# A minibinder against the tryptophan loop of a ferredoxin-type domain

The target is a 2Fe-2S ferredoxin-type domain-containing protein from Comamonadaceae, a family whose conserved cysteines hold an iron-sulfur cluster. The binder is a 92-residue helical minibinder. All structures and outcomes here are computed by a structure prediction model, not measured, and real binding may differ.

The site is awkward because it is almost all loop. Its one large aromatic landmark is the target's W61, set beside D60, P62 and G63. To one side lies a polar stretch, N40 to R44, where T42 offers a small hydroxyl and R44 a positive charge. L65 adds a greasy patch, and R58 and R25 add further charge. A binder therefore has to cover an exposed tryptophan while coming to terms with polar groups and loop backbone.

Target sequence: MAVWRVTLGVGGPTFDAPEDQPLMRSAEAAGWPMASSCRNGTCRTCMQRMLSGEVRYRIDWPGVLAEERREGWVLPCVAHPAADIVLE

Starting binder sequence: GPYSVEELDGMSKEELAQLALNQQSDEVQDKYREKKKNEGITLEEFVLEDTDPDEMIRHHEQEVKKYKPGTELRAMHEFFLEFWKRVKKALQ

Computed backbone of the complex, before any changes:
């Protein structure tokens, strides 16, 4: 099982994020709460921009548009890390 | 969206409940498996009680109003709205 490093803002704090859980869960465990409401990937309240990295979704219908995904927008409540990540 | 309204209308309550569960985080899906094992809860009961279809309907109704007809964001929220309406109707 891979564990990736997430950086919160360029030059900001980091936390470890195992691939088998969503980014939000790892952030909360490290003391970095994120905005959330639904936690099922549909309300988009948690949406953040990834400056670098890669995520994968284990739900069928992530509430992020294809263009938004190409631009780096992610839903941390349901996005699993697949690389080291820098969030804006 | 992923399914048309016609496709959603053709689904059984079991199919709708499974799709609703598939949208939940791993933690919520694990909670279902635990309750099934320990309490014998059905999938339909779990979805109705633990995924809050009423709140999903309210949320997506509000989101649809924010966007003009024909936009991708409106279409996405319209899909979720119609999906959760059918989950509630079929399972209650």

In the starting design, P2, Y3, L19, Q23, F79, F80 and F83 surrounded the target's W61. L73 and E72 lay against L65, and H59 and H60 sat over C43 and T42. This design was the first baseline.

## 1. P69->E and H77->E

P69, in the loop before helix 6, had no steady contact with the target. H77, on helix 6, only grazed the target's T42. Both substitutions introduced a negative charge.

With P69->E and H77->E, the binder was predicted to bind the target just as tightly, so the baseline stayed as it was. E69 still made no steady contact, and E77 came only marginally near T42 and R44. The new charges probably sat too far from a firm partner to matter.

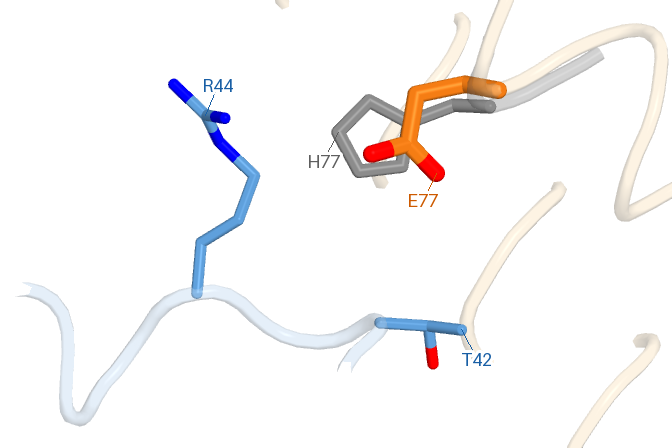
Close-up of H77->E near the target's T42 and R44, with the old side chain in gray, the new one in orange and the target's residues in blue. Only one of the repeated predictions is pictured each time, with dashes for its possible hydrogen bonds; the description keeps to bonds found in a majority of the models.

## 2. F79->Y

F79, on helix 6, packed against the target's W61. Tyrosine keeps the aromatic ring and adds a hydroxyl.

After F79->Y, the model showed parity in affinity with the baseline, which was kept. Y79 still packed on W61 and gained a hydrogen bond to the target's D60, but the binder shifted in its pose. Y3 and L19 lost their packing on W61, and N22 lost its hydrogen bond to D60. The new polar contact was plausibly offset by those losses.

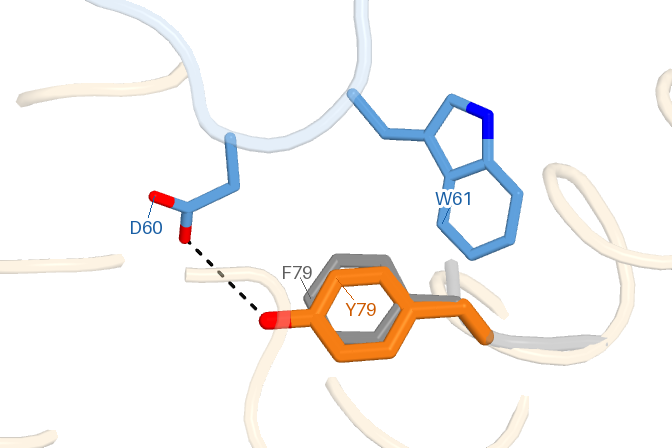
Close-up of F79->Y by the target's D60 and W61, with the old binder laid onto the new pose.

## 3. L19->Y and L73->E

L19, on helix 2, packed on the target's W61. L73, on helix 6, packed on R44 and L65. One substitution enlarged a greasy side chain, and the other replaced one with an acid.

L19->Y with L73->E in the binder: predicted to weaken binding to the target, by a plain margin. The baseline was retained. Y19 packed on both D60 and W61, while E73 kept L65, lost R44 and came close to the target's E68, which carries the same charge. That repulsion is a likely contributor, though the pair was never separated.

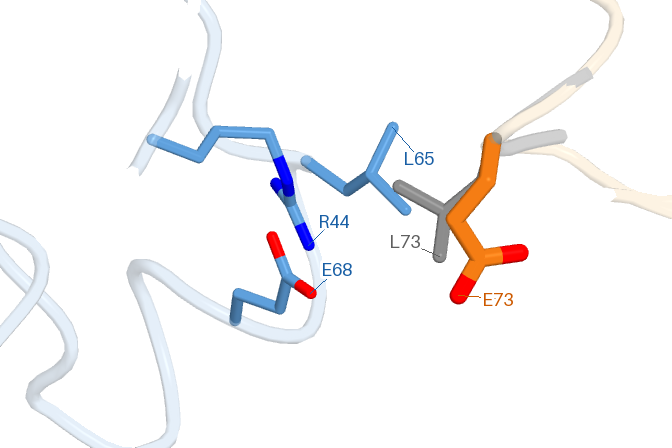
Close-up of L73->E with the target's R44, L65 and E68.

## 4. H60->Q

H60, on helix 5, packed on the target's T42. Glutamine is polar too, but has no ring.

The predicted consequence of H60->Q was preserved binding, and the baseline did not change. Q60 exchanged the packing for a hydrogen bond to T42. One modest contact seems to have replaced another, as might be expected when a polar side chain meets a threonine.

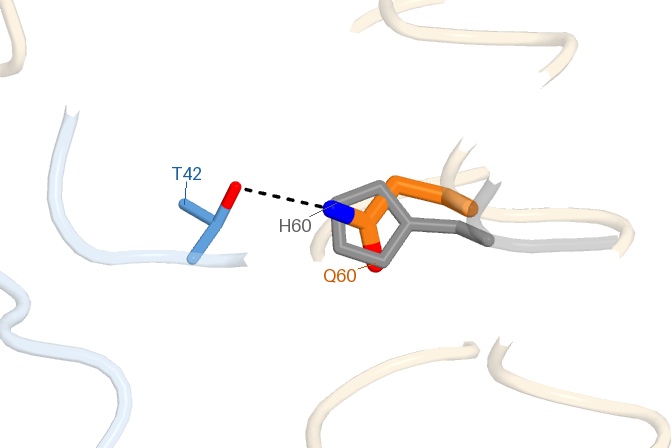
Close-up of H60->Q at the target's T42.

## 5. P2->Y and F83->D

P2, near the binder's N-terminus, and F83, towards the end of helix 6, both packed on the target's W61. The first substitution brought in a larger aromatic, and the second replaced an aromatic with an acid.

When P2->Y and F83->D were modeled, the complex with the target was strongly destabilized, and the baseline stood. The model could not settle on how the two chains fit together, so no new contacts can be read. A charged group is a poor substitute for a ring beside a tryptophan, which makes F83->D a suspect, but the variant does not isolate it.

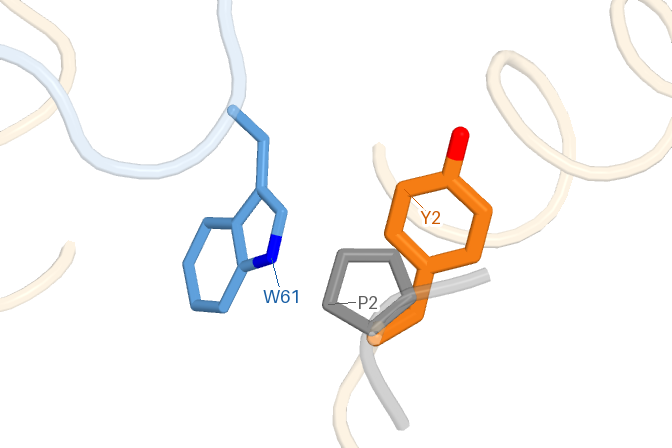
Close-up of P2->Y near the target's W61.

## 6. Q23->N and M76->Y

Q23, on helix 2, packed on the target's W61, and its side chain hydrogen-bonded to the backbone of D60 and W61. M76, on helix 6, packed on G63.

With Q23->N and M76->Y, the binder appeared to bind the target more tightly in the prediction, and this variant became the new baseline. N23 kept the contacts of Q23. Y76 reached T42, W61, P62 and G63, with side-chain hydrogen bonds to the backbone of W61 and G63. Tyrosine offers both a broad ring and a polar end, which probably suits this loop, although the two substitutions came together.

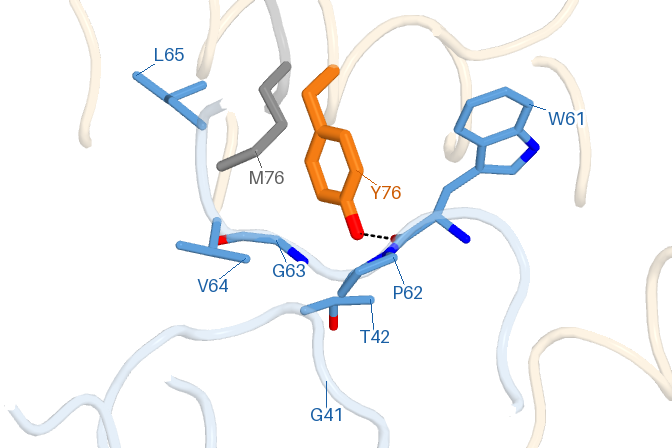
Close-up of M76->Y among the target's G41, T42, W61, P62, G63, V64 and L65.

## 7. G1->I and L73->R

G1, the first residue, barely reached the target's W61. L73 packed on R44 and L65, as before. This time the leucine gave way to a positive charge.

After G1->I and L73->R, the model showed a large loss in affinity relative to the baseline, which was kept. The predicted arrangement of the chains was too uncertain to describe contacts. An arginine placed where leucine had touched the target's R44 could meet like charge, a reasonable inference but not one separated from G1->I.

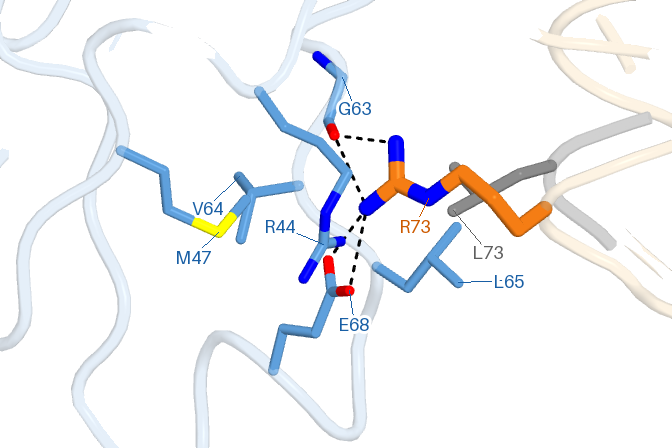
Close-up of L73->R with the target's R44, M47, G63, V64, L65 and E68.

## 8. Y67->A

Y67, in the loop leading to helix 6, made only a slight approach to the target's R44. Alanine removes nearly all of its side chain.

Y67->A in the binder: predicted to weaken binding to the target by a large margin, so the baseline remained. No dependable placement of the binder emerged. The slight contact with R44 does not explain so large an effect. The lost ring may matter to the binder's own loop, but the contacts cannot show that.

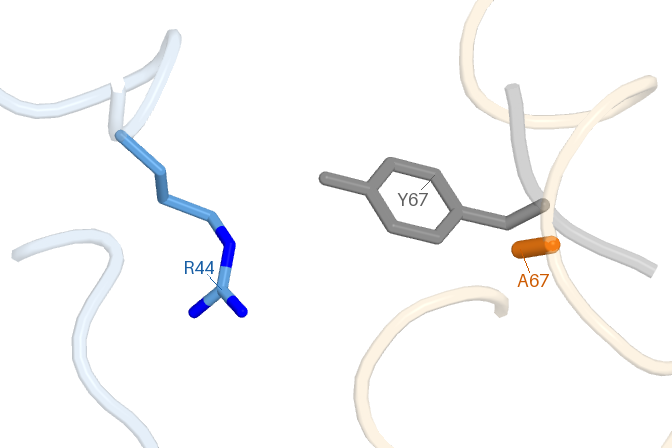
Close-up of Y67->A near the target's R44.

## 9. Y3->F and N22->Y

In the current baseline, Y3 lightly touched the target's W61, and N22, on helix 2, lay at the edge of R58, I59 and D60. One substitution removed a hydroxyl, and the other replaced a small polar side chain with a large aromatic.

The predicted consequence of Y3->F and N22->Y was much weakened binding, and the baseline was unchanged. F3 packed on W61, but Y22 kept only a faint contact with I59, and the neighboring N23 lost its hydrogen bond to the backbone of W61. The bulk of Y22 may have disturbed that neighbor, though the pairing leaves this open.

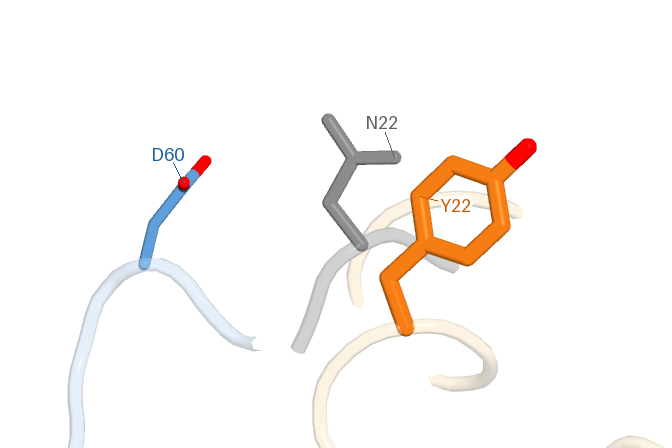
Close-up of N22->Y near the target's D60.

## 10. N22->S and R33->D

N22 again stood at the edge of R58, I59 and D60. R33, on helix 3, lay close to the target's R58, which has the same charge.

When N22->S and R33->D were modeled, the complex with the target was unaffected, and the baseline was kept. S22 formed a hydrogen bond to D60, while D33 had no steady partner. Removing the like charge brought no visible benefit, perhaps because R33 sat at the margin of the interface.

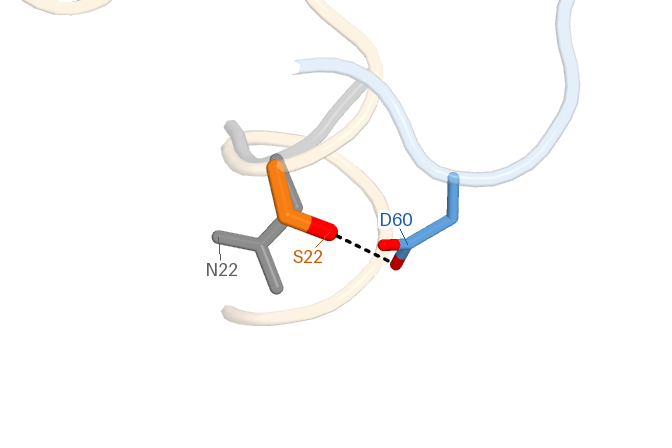
Close-up of N22->S near the target's D60.

## 11. F80->M

F80, on helix 6, packed on the target's W61. Methionine stays nonpolar but trades the flat ring for a flexible chain.

With F80->M, the binder was predicted to bind the target more tightly, and the variant became the baseline. M80 still packed on W61. Around it, F83 regained its packing on W61 and N23 gained a hydrogen bond to D60, while Y76 and H77 lost their packing on T42 and E63 lost C43. The slimmer side chain may have let its neighbors settle better around the tryptophan.

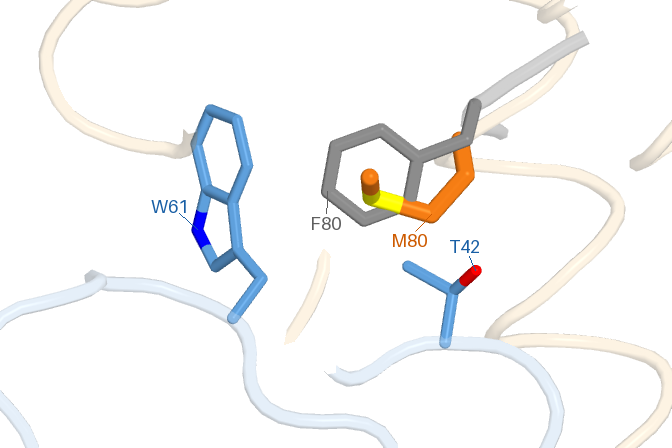
Close-up of F80->M with the target's T42 and W61.

## 12. E72->D and Y76->V

E72, on helix 6, packed on the target's L65. Y76 packed on W61, P62 and G63 and hydrogen-bonded to the backbone of W61 and G63. Both substitutions shortened the side chain.

After E72->D and Y76->V, the model showed a large loss in affinity relative to the baseline, which stayed in place. The binder could not be placed with any certainty. Valine has neither the ring nor the hydrogen-bonding group of tyrosine, a likely part of the loss, but E72->D changed alongside it.

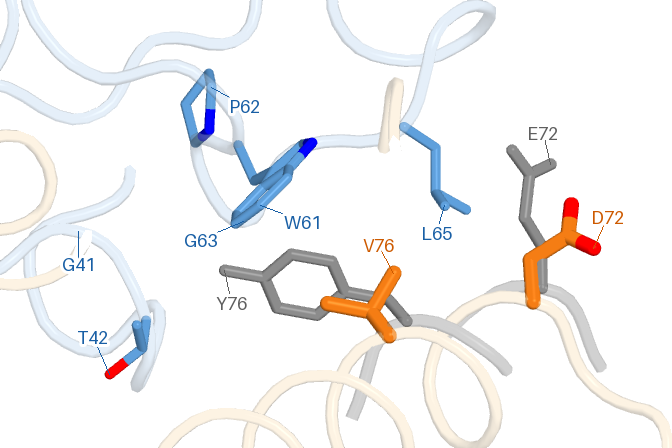
Close-up of E72->D and Y76->V among the target's G41, T42, W61, P62, G63 and L65.

## 13. E72->L and Y76->D

The same two positions changed again, with the same starting contacts: E72 on the target's L65, and Y76 on the W61 to G63 stretch. Here the acid became greasy and the aromatic became an acid.

E72->L with Y76->D in the binder: predicted to weaken binding to the target severely. The baseline did not move. L72 still packed on L65, and P2 gained packing on W61, but D76 was left only skimming L65, and N23 lost its hydrogen bond to D60. The missing tyrosine contacts are the clearest likely cause, without being proof.

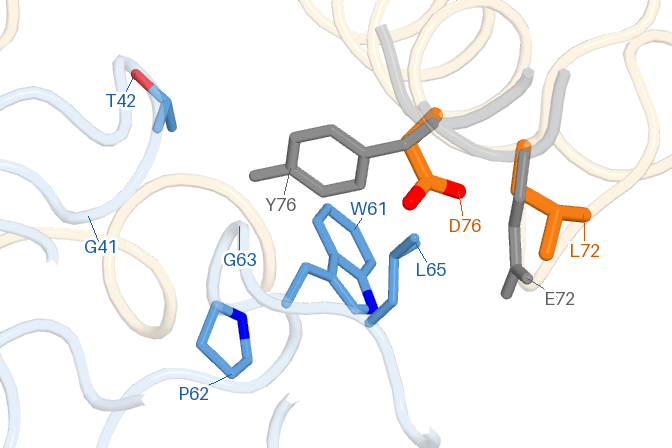
Close-up of E72->L and Y76->D among the target's G41, T42, W61, P62, G63 and L65.

## 14. E63->N and L73->G

E63, on helix 5, just brushed the target's C43. L73 packed on R44 and L65. Glycine leaves position 73 with no side chain.

The predicted consequence of E63->N and L73->G was much weakened binding, so the baseline was retained. N63 had no steady contact, and G73 scarcely met L65. P2 gained packing on W61 and Y67 a hydrogen bond to R44, but N23 lost its contacts with D60. The loss of greasy surface at 73 probably contributed.

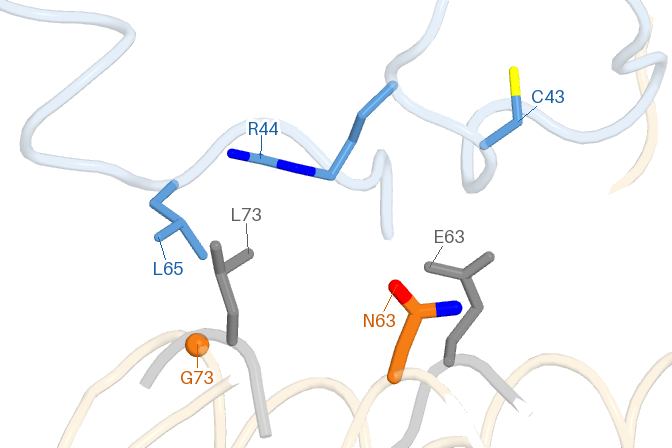
Close-up of E63->N and L73->G with the target's C43, R44 and L65.

## 15. L19->V and F79->W

L19 and F79 both packed on the target's W61, from helix 2 and helix 6. The first became smaller and the second larger, and both remained nonpolar.

When L19->V and F79->W were modeled, the complex with the target was strongly destabilized, and the baseline was kept. V19 and W79 both still packed on W61, and P2 joined them, but F83 lost its packing there and N23 its hydrogen bond to D60. The altered sizes may have upset the fit around W61; the contacts alone do not account for so large a drop.

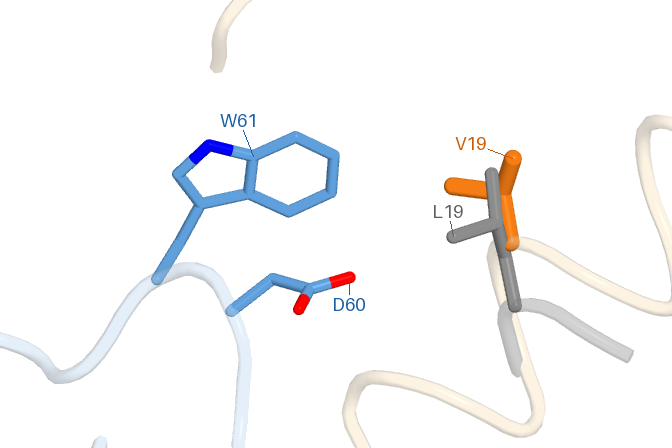
Close-up of L19->V with the target's D60 and W61.

## 16. H60->F and H77->F

H60 packed on the target's T42, and H77 barely reached the same residue. Both histidines became phenylalanines.

With H60->F and H77->F, the binder appeared to bind the target more tightly in the prediction, and this variant became the baseline. F60 still packed on T42, F77 now packed on T42 and R44, and P2 gained packing on W61, while N23 lost its hydrogen bond to D60. Larger nonpolar rings probably cover this polar loop more fully, though the share of each is unknown.

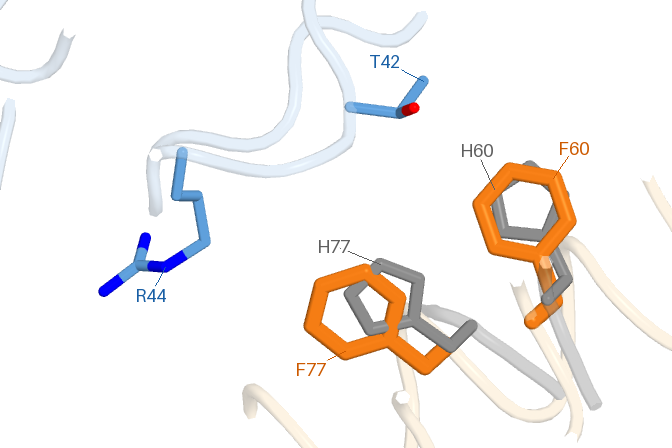
Close-up of H60->F and H77->F with the target's T42 and R44.

## 17. D30->E and R33->L

Neither D30 nor R33, both on helix 3, had a steady contact with the target in this baseline. One substitution lengthened an acid, and the other removed a charge.

After D30->E and R33->L, the model showed parity in affinity with the baseline, which stayed. E30 formed a salt bridge with the target's R25, and L33 touched nothing steadily. A salt bridge at an exposed edge often adds little, which may be the case here.

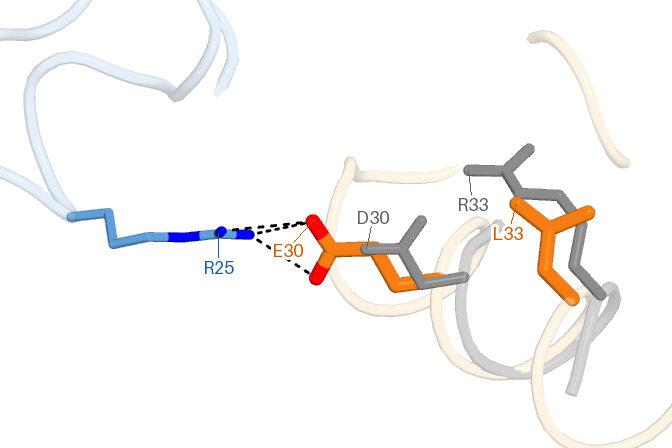
Close-up of D30->E and R33->L near the target's R25.

## 18. L8->F and H59->F

L8, on helix 1, had no steady contact with the target. H59, on helix 5, hydrogen-bonded to T42 and packed on C43.

L8->F with H59->F in the binder: predicted to leave binding to the target as it was, so the baseline held. F8 packed on W61, F59 packed on T42 and C43, and N23 regained its hydrogen bond to D60. In return, P2 and Y3 lost their packing on W61, and the hydrogen bond from position 59 disappeared. Gains and losses appear to have balanced.

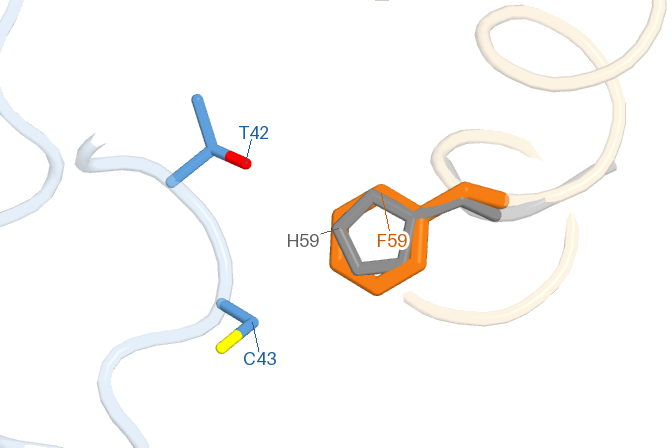
Close-up of H59->F with the target's T42 and C43.

## The best design

The best design overall was the variant carrying H60->F and H77->F on top of Q23->N, M76->Y and F80->M. Its predicted affinity was far better than that of the starting design, and its modeled interface was confident.

Final binder sequence: GPYSVEELDGMSKEELAQLALNNQSDEVQDKYREKKKNEGITLEEFVLEDTDPDEMIRHFEQEVKKYKPGTELRAYFEFMLEFWKRVKKALQ

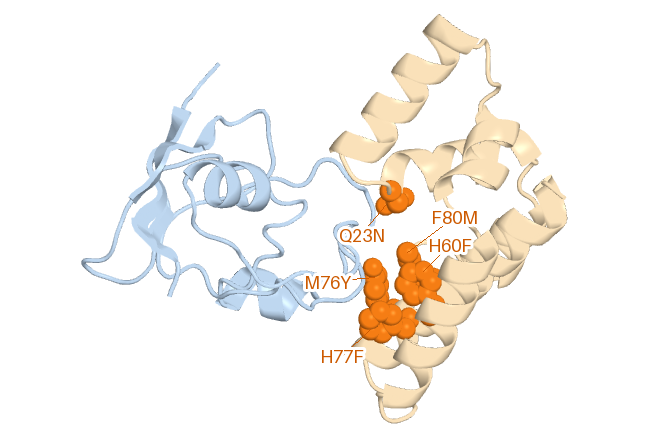
The whole final complex, with the target in pale blue, the binder in pale orange and the side chains that differ from the start as orange spheres.

## What this target wants from a binder

The predictions favor a nonpolar enclosure around the target's W61, built from P2, Y3, L19, F79, M80 and F83. At 80, methionine did better than phenylalanine, the one gain traced to a single substitution. At 79, tyrosine was tolerated, while tryptophan appeared only in a losing pair. Both changes at L19 also lost in pairs, so leucine is the safer choice. An acid at 83 is best avoided, with the same caution.

Position 76 favors tyrosine, which can cover W61, P62 and G63 and hydrogen-bond to the loop backbone. Valine and aspartate there both went with large predicted losses, each beside a change at E72, whose own role remains unresolved. Position 73 favors leucine against L65 and R44: acid, base and glycine all lost, though always in company.

Over T42 and R44, phenylalanines at 60 and 77 are favored as a pair. At position 23, asparagine can hold the backbone of D60 and W61. Y67 should stay, since its loss alone was costly in the model for reasons the contacts do not reveal. Position 22 accepted serine, but a bulky tyrosine there is a risk. Helix 3 offers little leverage: changes at 30 and 33, even one that formed a salt bridge, brought no predicted gain.